# Recognition of PduJ by a helical minibinder

PduJ is a shell protein of a bacterial microcompartment. The site considered here spans the face of its β-sheet and the loop and short helix near its C-terminus, and a 63-residue minibinder lies against it with two helices.

Target sequence: MNNALGLVETKGLVGAIEAADAMVKSANVQLVGYEKIGSGLVTVMVRGDVGAVKAAVDAGSAAASVVGEVKSCHVIPRPHSDVEAILPKSA

Starting binder sequence: SEKERERIIAEYKVKAARIVEQVGESLLEQNPGISKKEFEATMSRKYKVFMKMFLKKYEAENQ

The two are predicted to dock like this:
């Protein structure tokens, strides 16, 4: 099971779209969602094996930085097991 | 029921805190010089993200 979780947070939807596009094109990851939390901040989330997620987050943040501000990015290699059931899953 | 919903939300809050703690560990590894203020602001944003995701999942499963 591919259970790493990648997060890229951008200021603005345009950056989030660019990040999501680059992530799924650059590595074997699945886009599992995005969330807006106010102040223009959008977080894009991907799942996959840890190597693929690290590559995706790198590519996504780089692509988003060309068109806007990347606020943060993170990779969680192995989300805690009792949280895994409620996290979105890759196909 | 309203009581069942409250219990599920309380459980989600605990789980959101747990995953945010994992983000915090990663952030400190990547940026050990981060200020306390910036660390706490980042953790607060991540908590909001995960809570929104969890509540969206709950609503989808109970509609």
């Amino acid at each position: 099971m591919n259970n790493a979780l990648g997060l890229v947070e951008t200021k603005g939807l345009v950056g989030a779209i660019e990040a999501a596009d680059a992530m799924v094109k650059s590595a074997n990851v699945q886009l599992v969602g995005y969330e807006k939390i106010g102040s223009g901040l959008v977080t894009v989330m991907v799942r996959g094996d840890v190597g693929a997620v690290k590559a995706a987050v790198d590519a996504g943040s780089a692509a988003a930085s060309v068109v806007g501000e990347v606020k943060s990015c993170h990779v969680i290699p192995r989300p805690h097991s009792d949280v895994e059931a409620i996290l979105p899953k890759s196909a | 029921s309203e009581k069942e919903r409250e219990r599920i939300i309380a459980e989600y809050k605990v789980k959101a805190a747990r995953i945010v703690e994992q983000v915090g560990e990663s952030l400190l590894e990547q940026n050990p010089g981060i200020s306390k203020k910036e660390f706490e602001a980042t953790m607060s944003r991540k908590y909001k993200v995960f809570m929104k995701m969890f509540l969206k999942k709950y609503e989808a499963e109970n509609q």

All structures and binding outcomes here are computed predictions, with no laboratory measurement behind them. Each trial modifies the reference, meaning the best design so far, and is judged against it. Target residues are always identified as such, and all others belong to the binder.

## Helix 1 and the C-terminal loop

From what the model says, Q22K/F54I likely diminishes binding. In the reference, Q22 lies against target I76, P79 and H80 and hydrogen-bonds to the backbone of target R78 and H80, while F54 covers target I86 and L87. The variant cannot be placed reliably. Losing either the amide's hydrogen bonds or the aromatic bulk could be responsible.

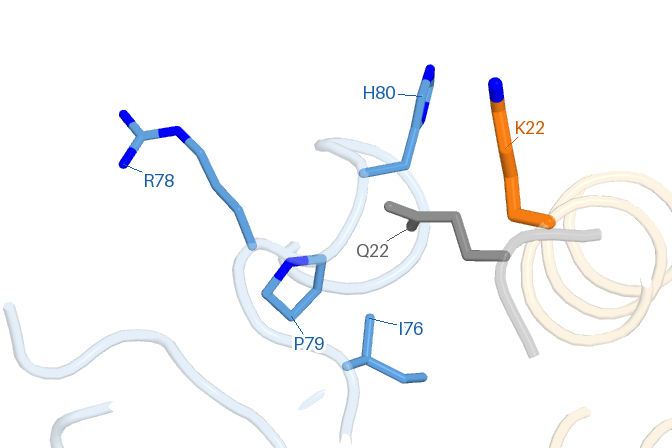
Q22K beside target I76, R78, P79 and H80, with the old side chain gray, the new one orange and target residues blue. These views use one predicted model apiece and draw its polar contacts as dashes; the description keeps to bonds found in a majority of the models.

R18K/Q22R is predicted to make a far worse binder. Along with Q22 it removes R18, which hydrogen-bonds to target H80 and forms a salt bridge with target D82. Again no dependable pose emerges. Both new residues are cationic, which suggests that charge alone cannot replace the original hydrogen-bonding geometry.

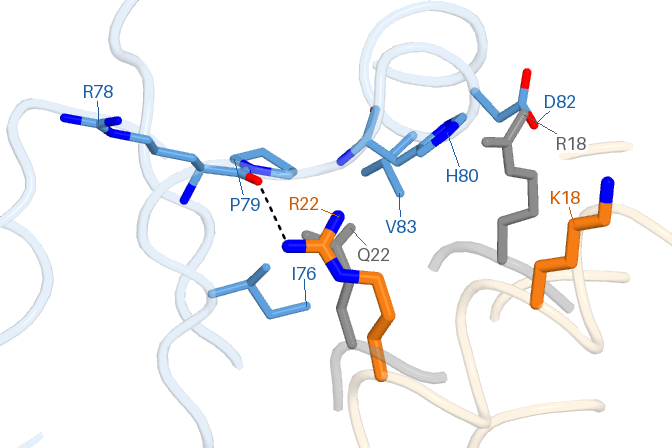
R18K/Q22R beside target I76, R78, P79, H80 and D82.

## The hydrophobic patch and the rim

With M53L, predicted binding weakens. The branched leucine, on helix 2, still meets target E35 and M45 but trades target P88 for I86. On helix 1, Y12 and K15 let go of target I86, while I19 gains target D82 and V83. This mixed exchange does not clearly explain the loss.

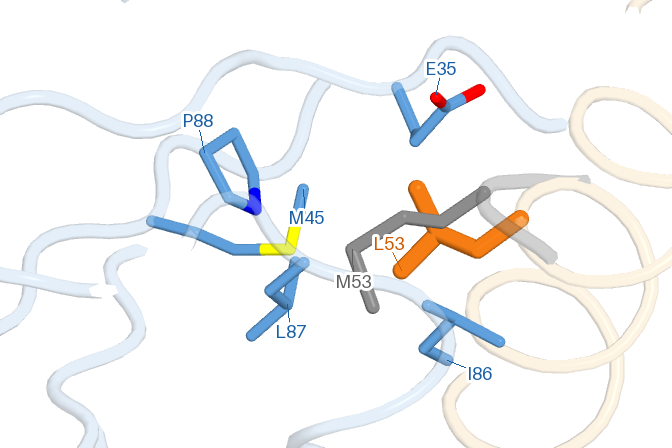
M53L among target E35, M45, I86, L87 and P88.

S26W/K56R is worth a look, because it impairs modelled binding. S26 only grazes target V75, whereas tryptophan reaches target P77. R56 preserves the salt bridge to target E35 but loses lysine's packing there, and R18 loses its hydrogen bond to target H80. Either substitution could carry the cost.

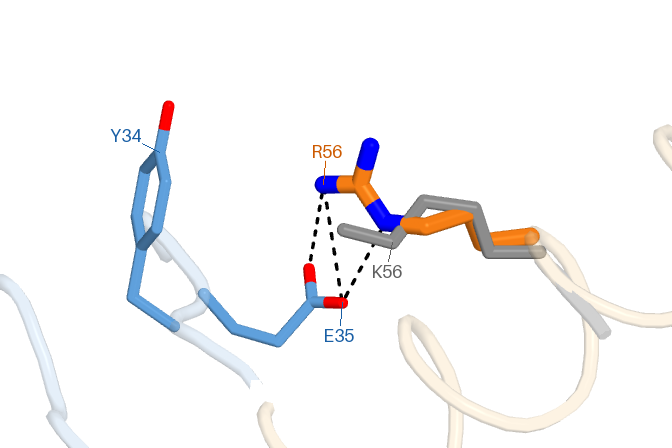
K56R beside target Y34 and E35.

According to the model, L55I likely has no effect on binding. Neither side chain at this helix 2 position makes lasting contact with the target, although the bond from R18 to target H80 lapses. The substitution is not kept.

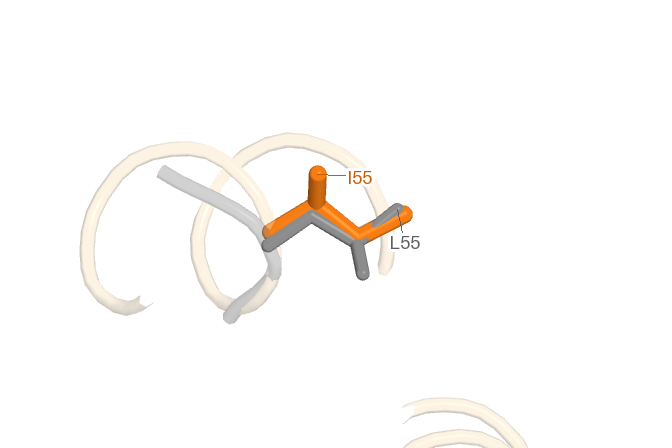
L55I, with no target residue near enough to be drawn.

Q30R is predicted to be a neutral change. On helix 1, Q30 merely brushes target C73 and H74, and arginine finds no steady partner, so little is lost or gained. The starting design remains the reference.

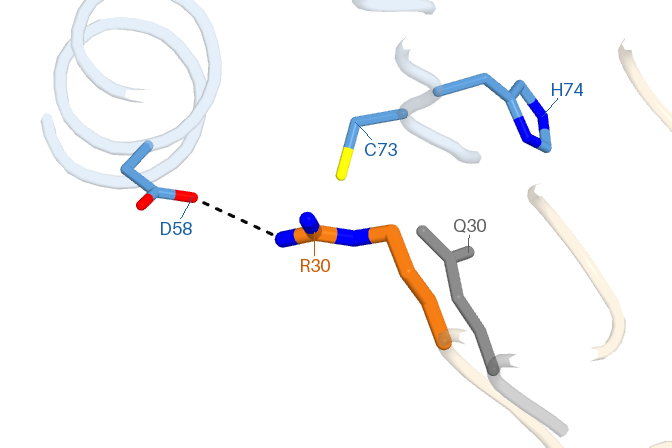
Q30R near target D58, C73 and H74.

With Q30R/M53L, predicted binding improves, and the pair enters the reference. L53 now reaches target L87 as well as E35, M45 and I86, while R30 only skims target C73. S26 gains a hydrogen bond to the backbone of target V75, and K57 meets target A85. Neither substitution helps alone, so the benefit appears to depend on their combination, though the contacts do not show how the two are coupled.

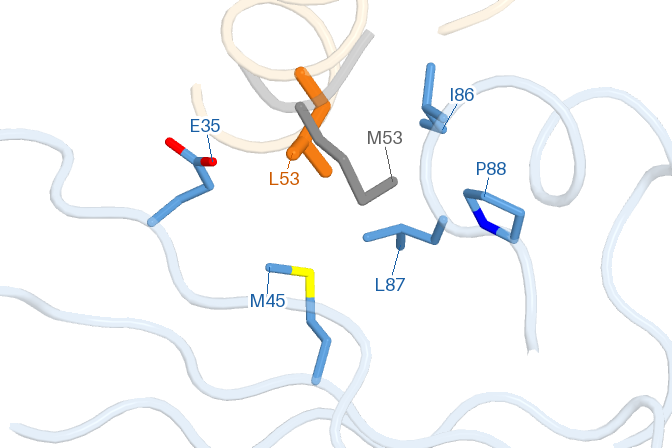
M53L, as part of Q30R/M53L, among target E35, M45, I86, L87 and P88.

## The sheet face and the adjoining helix

S26T/K46L merits attention, because it improves modelled binding, and both substitutions are carried forward. K46 has a salt bridge to target E9 and a hydrogen bond to target S72. Leucine gives these up to rest against target H74, and neighboring R45 gains target L41. T26 loses serine's bond to the backbone of target V75. A nonpolar residue at 46 may avoid the cost of stripping water from a charge, but the trial does not isolate it.

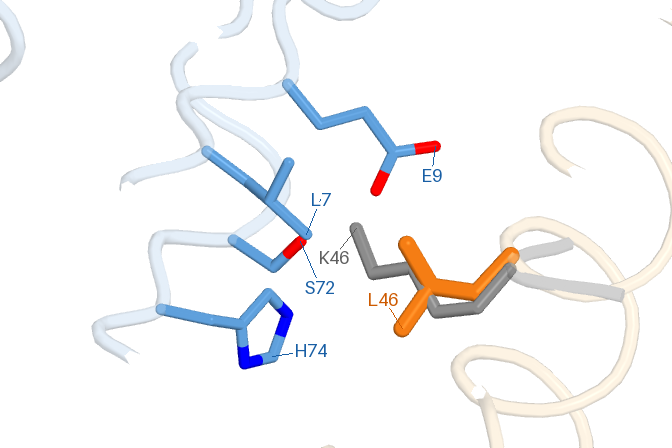
K46L among target L7, E9, S72 and H74.

The model indicates that R18Q/R45A likely diminishes binding greatly. In the reference, R18 pairs with target D82, while R45 pairs with target E9 and lies along target I37 and L41. The variant has no reliable placement, plausibly because each helix loses a charged anchor.

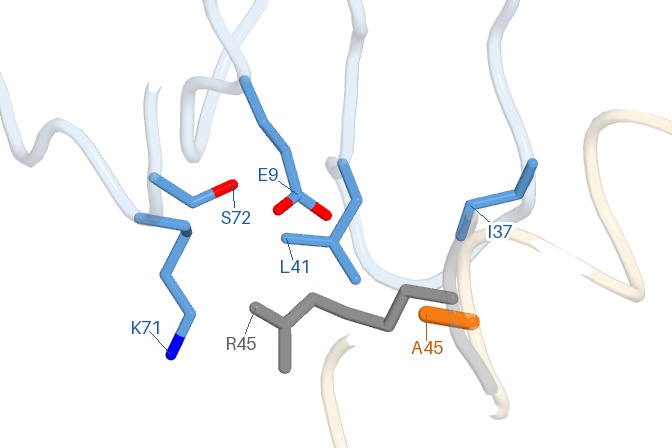
R45A, with the variant laid onto the earlier design's pose, near target E9, I37, L41 and K71.

I19V is predicted to make a far worse binder. Valine, shorter by a methylene group, still touches target V83. On helix 2, V49 loses target I37 and L53 loses target L87, though K57 gains a hydrogen bond to the backbone of target A85. Isoleucine may help seat the whole binder, but the contacts do not explain so large a penalty.

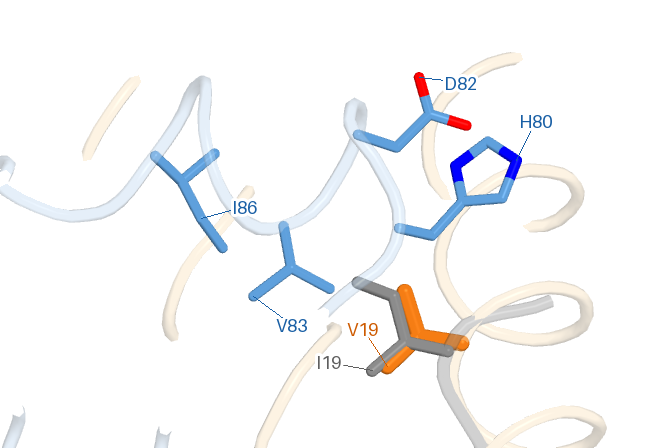
I19V beside target H80, D82, V83 and I86.

With R45H/L46Q, computed binding weakens sharply. Histidine stays against target I37 and L41 but, being shorter and mostly uncharged, forms no salt bridge with target E9. Glutamine exchanges leucine's contact with target H74 for a hydrogen bond to target T43. The new bond apparently cannot make up for what the pair removes.

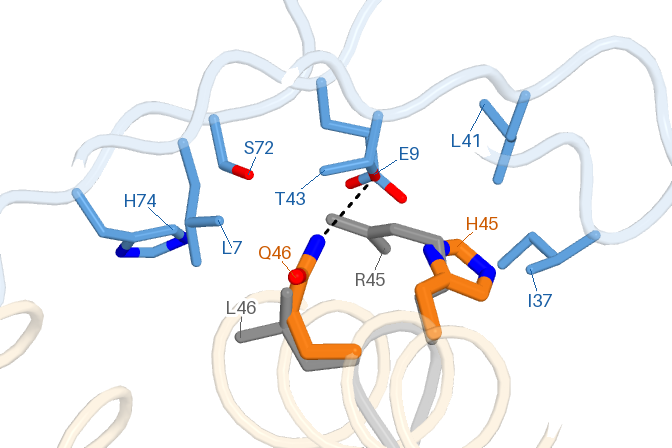
R45H/L46Q among target E9, I37, L41, T43 and H74.

K15I/L53N deserves a look, because it severely impairs predicted binding. I15 retains lysine's contact with target D82 and adds target I86. N53 hydrogen-bonds to target E35 but no longer reaches target I86 or L87. A short polar side chain probably suits this hydrophobic patch poorly, although losing the positive charge near target D82 may also matter.

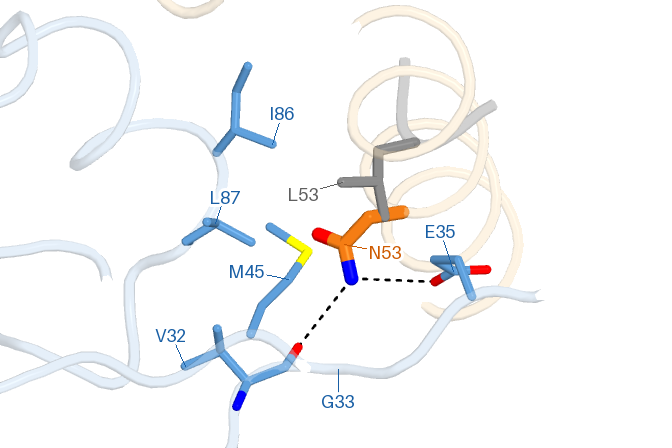
L53N among target E35, M45, I86 and L87.

## Helix 1 along the edge of the sheet

From what the model says, V23S likely enhances binding, and it joins the reference. Valine rests against target H74 and I76, whereas serine keeps the isoleucine contact and hydrogen-bonds to the histidine. T26 now bonds to the backbone of target V75 and touches target P77, and R30 forms a salt bridge with target D58. The smaller side chain may let helix 1 settle where its polar groups find partners.

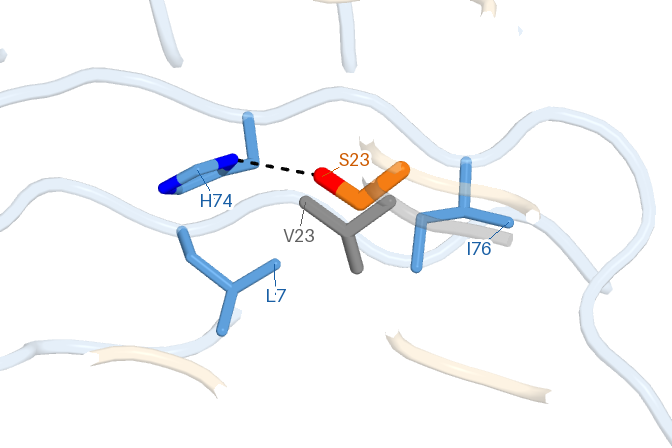
V23S beside target L7, H74 and I76.

L27W is predicted to make a far worse binder. Tryptophan keeps leucine's contact with target H74 and adds a hydrogen bond to the backbone of target C73. The contacts leave the loss unexplained, though the large ring may be hard to accommodate.

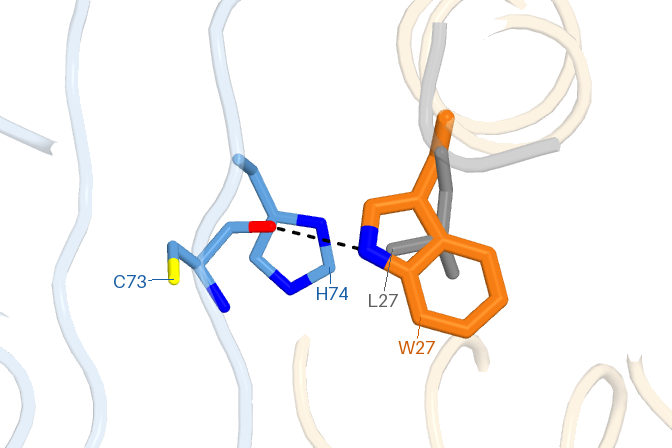
L27W beside target C73 and H74.

## The flanks of the C-terminal helix

With L53F/K56S, modelled binding weakens. Phenylalanine keeps target E35 and L87 and reaches target P88, but leaves target M45 and I86. Serine gives up lysine's salt bridge to target E35. A poorer fit, the missing charge or both could account for the result.

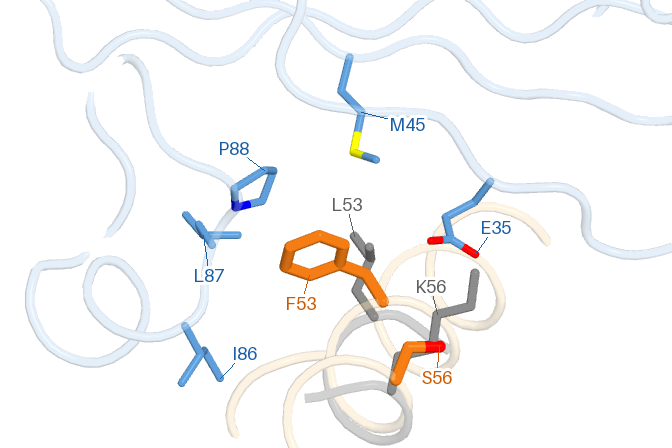
L53F/K56S among target E35, M45, I86, L87 and P88.

R18Q/Q22T is worth examining, because it greatly impairs predicted binding. Neither new side chain holds the target steadily, so the salt bridge to target D82 and the hydrogen bonds to target R78 and H80 disappear. S23 also loses its bond to target H74. The shorter, neutral residues seem unable to reach the loop.

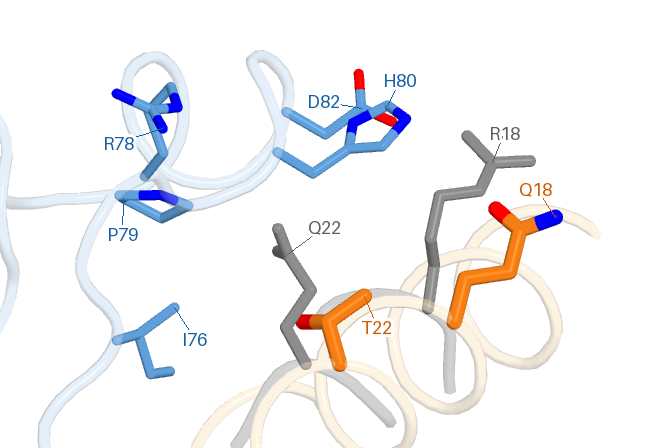
R18Q/Q22T beside target I76, R78, P79, H80 and D82.

## The interface as a whole

The best design carries V23S/S26T/Q30R/K46L/M53L. It is predicted to bind far better than the starting design, and its interface is modelled with confidence.

Final binder sequence: SEKERERIIAEYKVKAARIVEQSGETLLERNPGISKKEFEATMSRLYKVFMKLFLKKYEAENQ

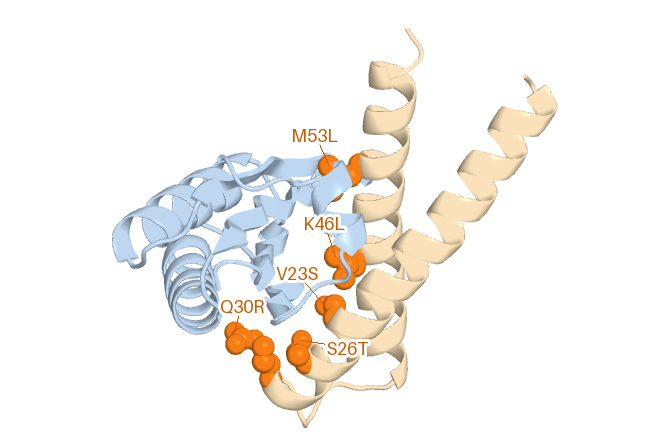
The final complex, with the target pale blue, the binder pale orange and side chains that differ from the start shown as orange spheres.

On helix 1, the predictions favor long polar side chains facing the loop: R18 for target H80 and D82, and Q22 for the loop backbone. They prefer isoleucine to valine at 19, against target V83. Beside target H74, they favor a small hydrogen-bonding serine at 23 and leucine over tryptophan at 27. In that setting, T26 and R30 engage target V75 and D58.

On helix 2, they favor aliphatic packing bordered by positive charges. L46 meets target H74, and L53 covers target M45, I86 and L87, though leucine at 53 helps only alongside R30. R45 and K56 pair with target E9 and E35.

The changes to avoid are shortening I19, placing a bulky ring at 27, making 46 or 53 polar, and replacing R18, Q22 or R45. The evidence on those polar replacements and anchor residues comes from paired substitutions, so their individual weights remain uncertain. An added hydrogen bond is not enough to improve predicted binding at this site, and should be judged together with the packing and charge pairs around it.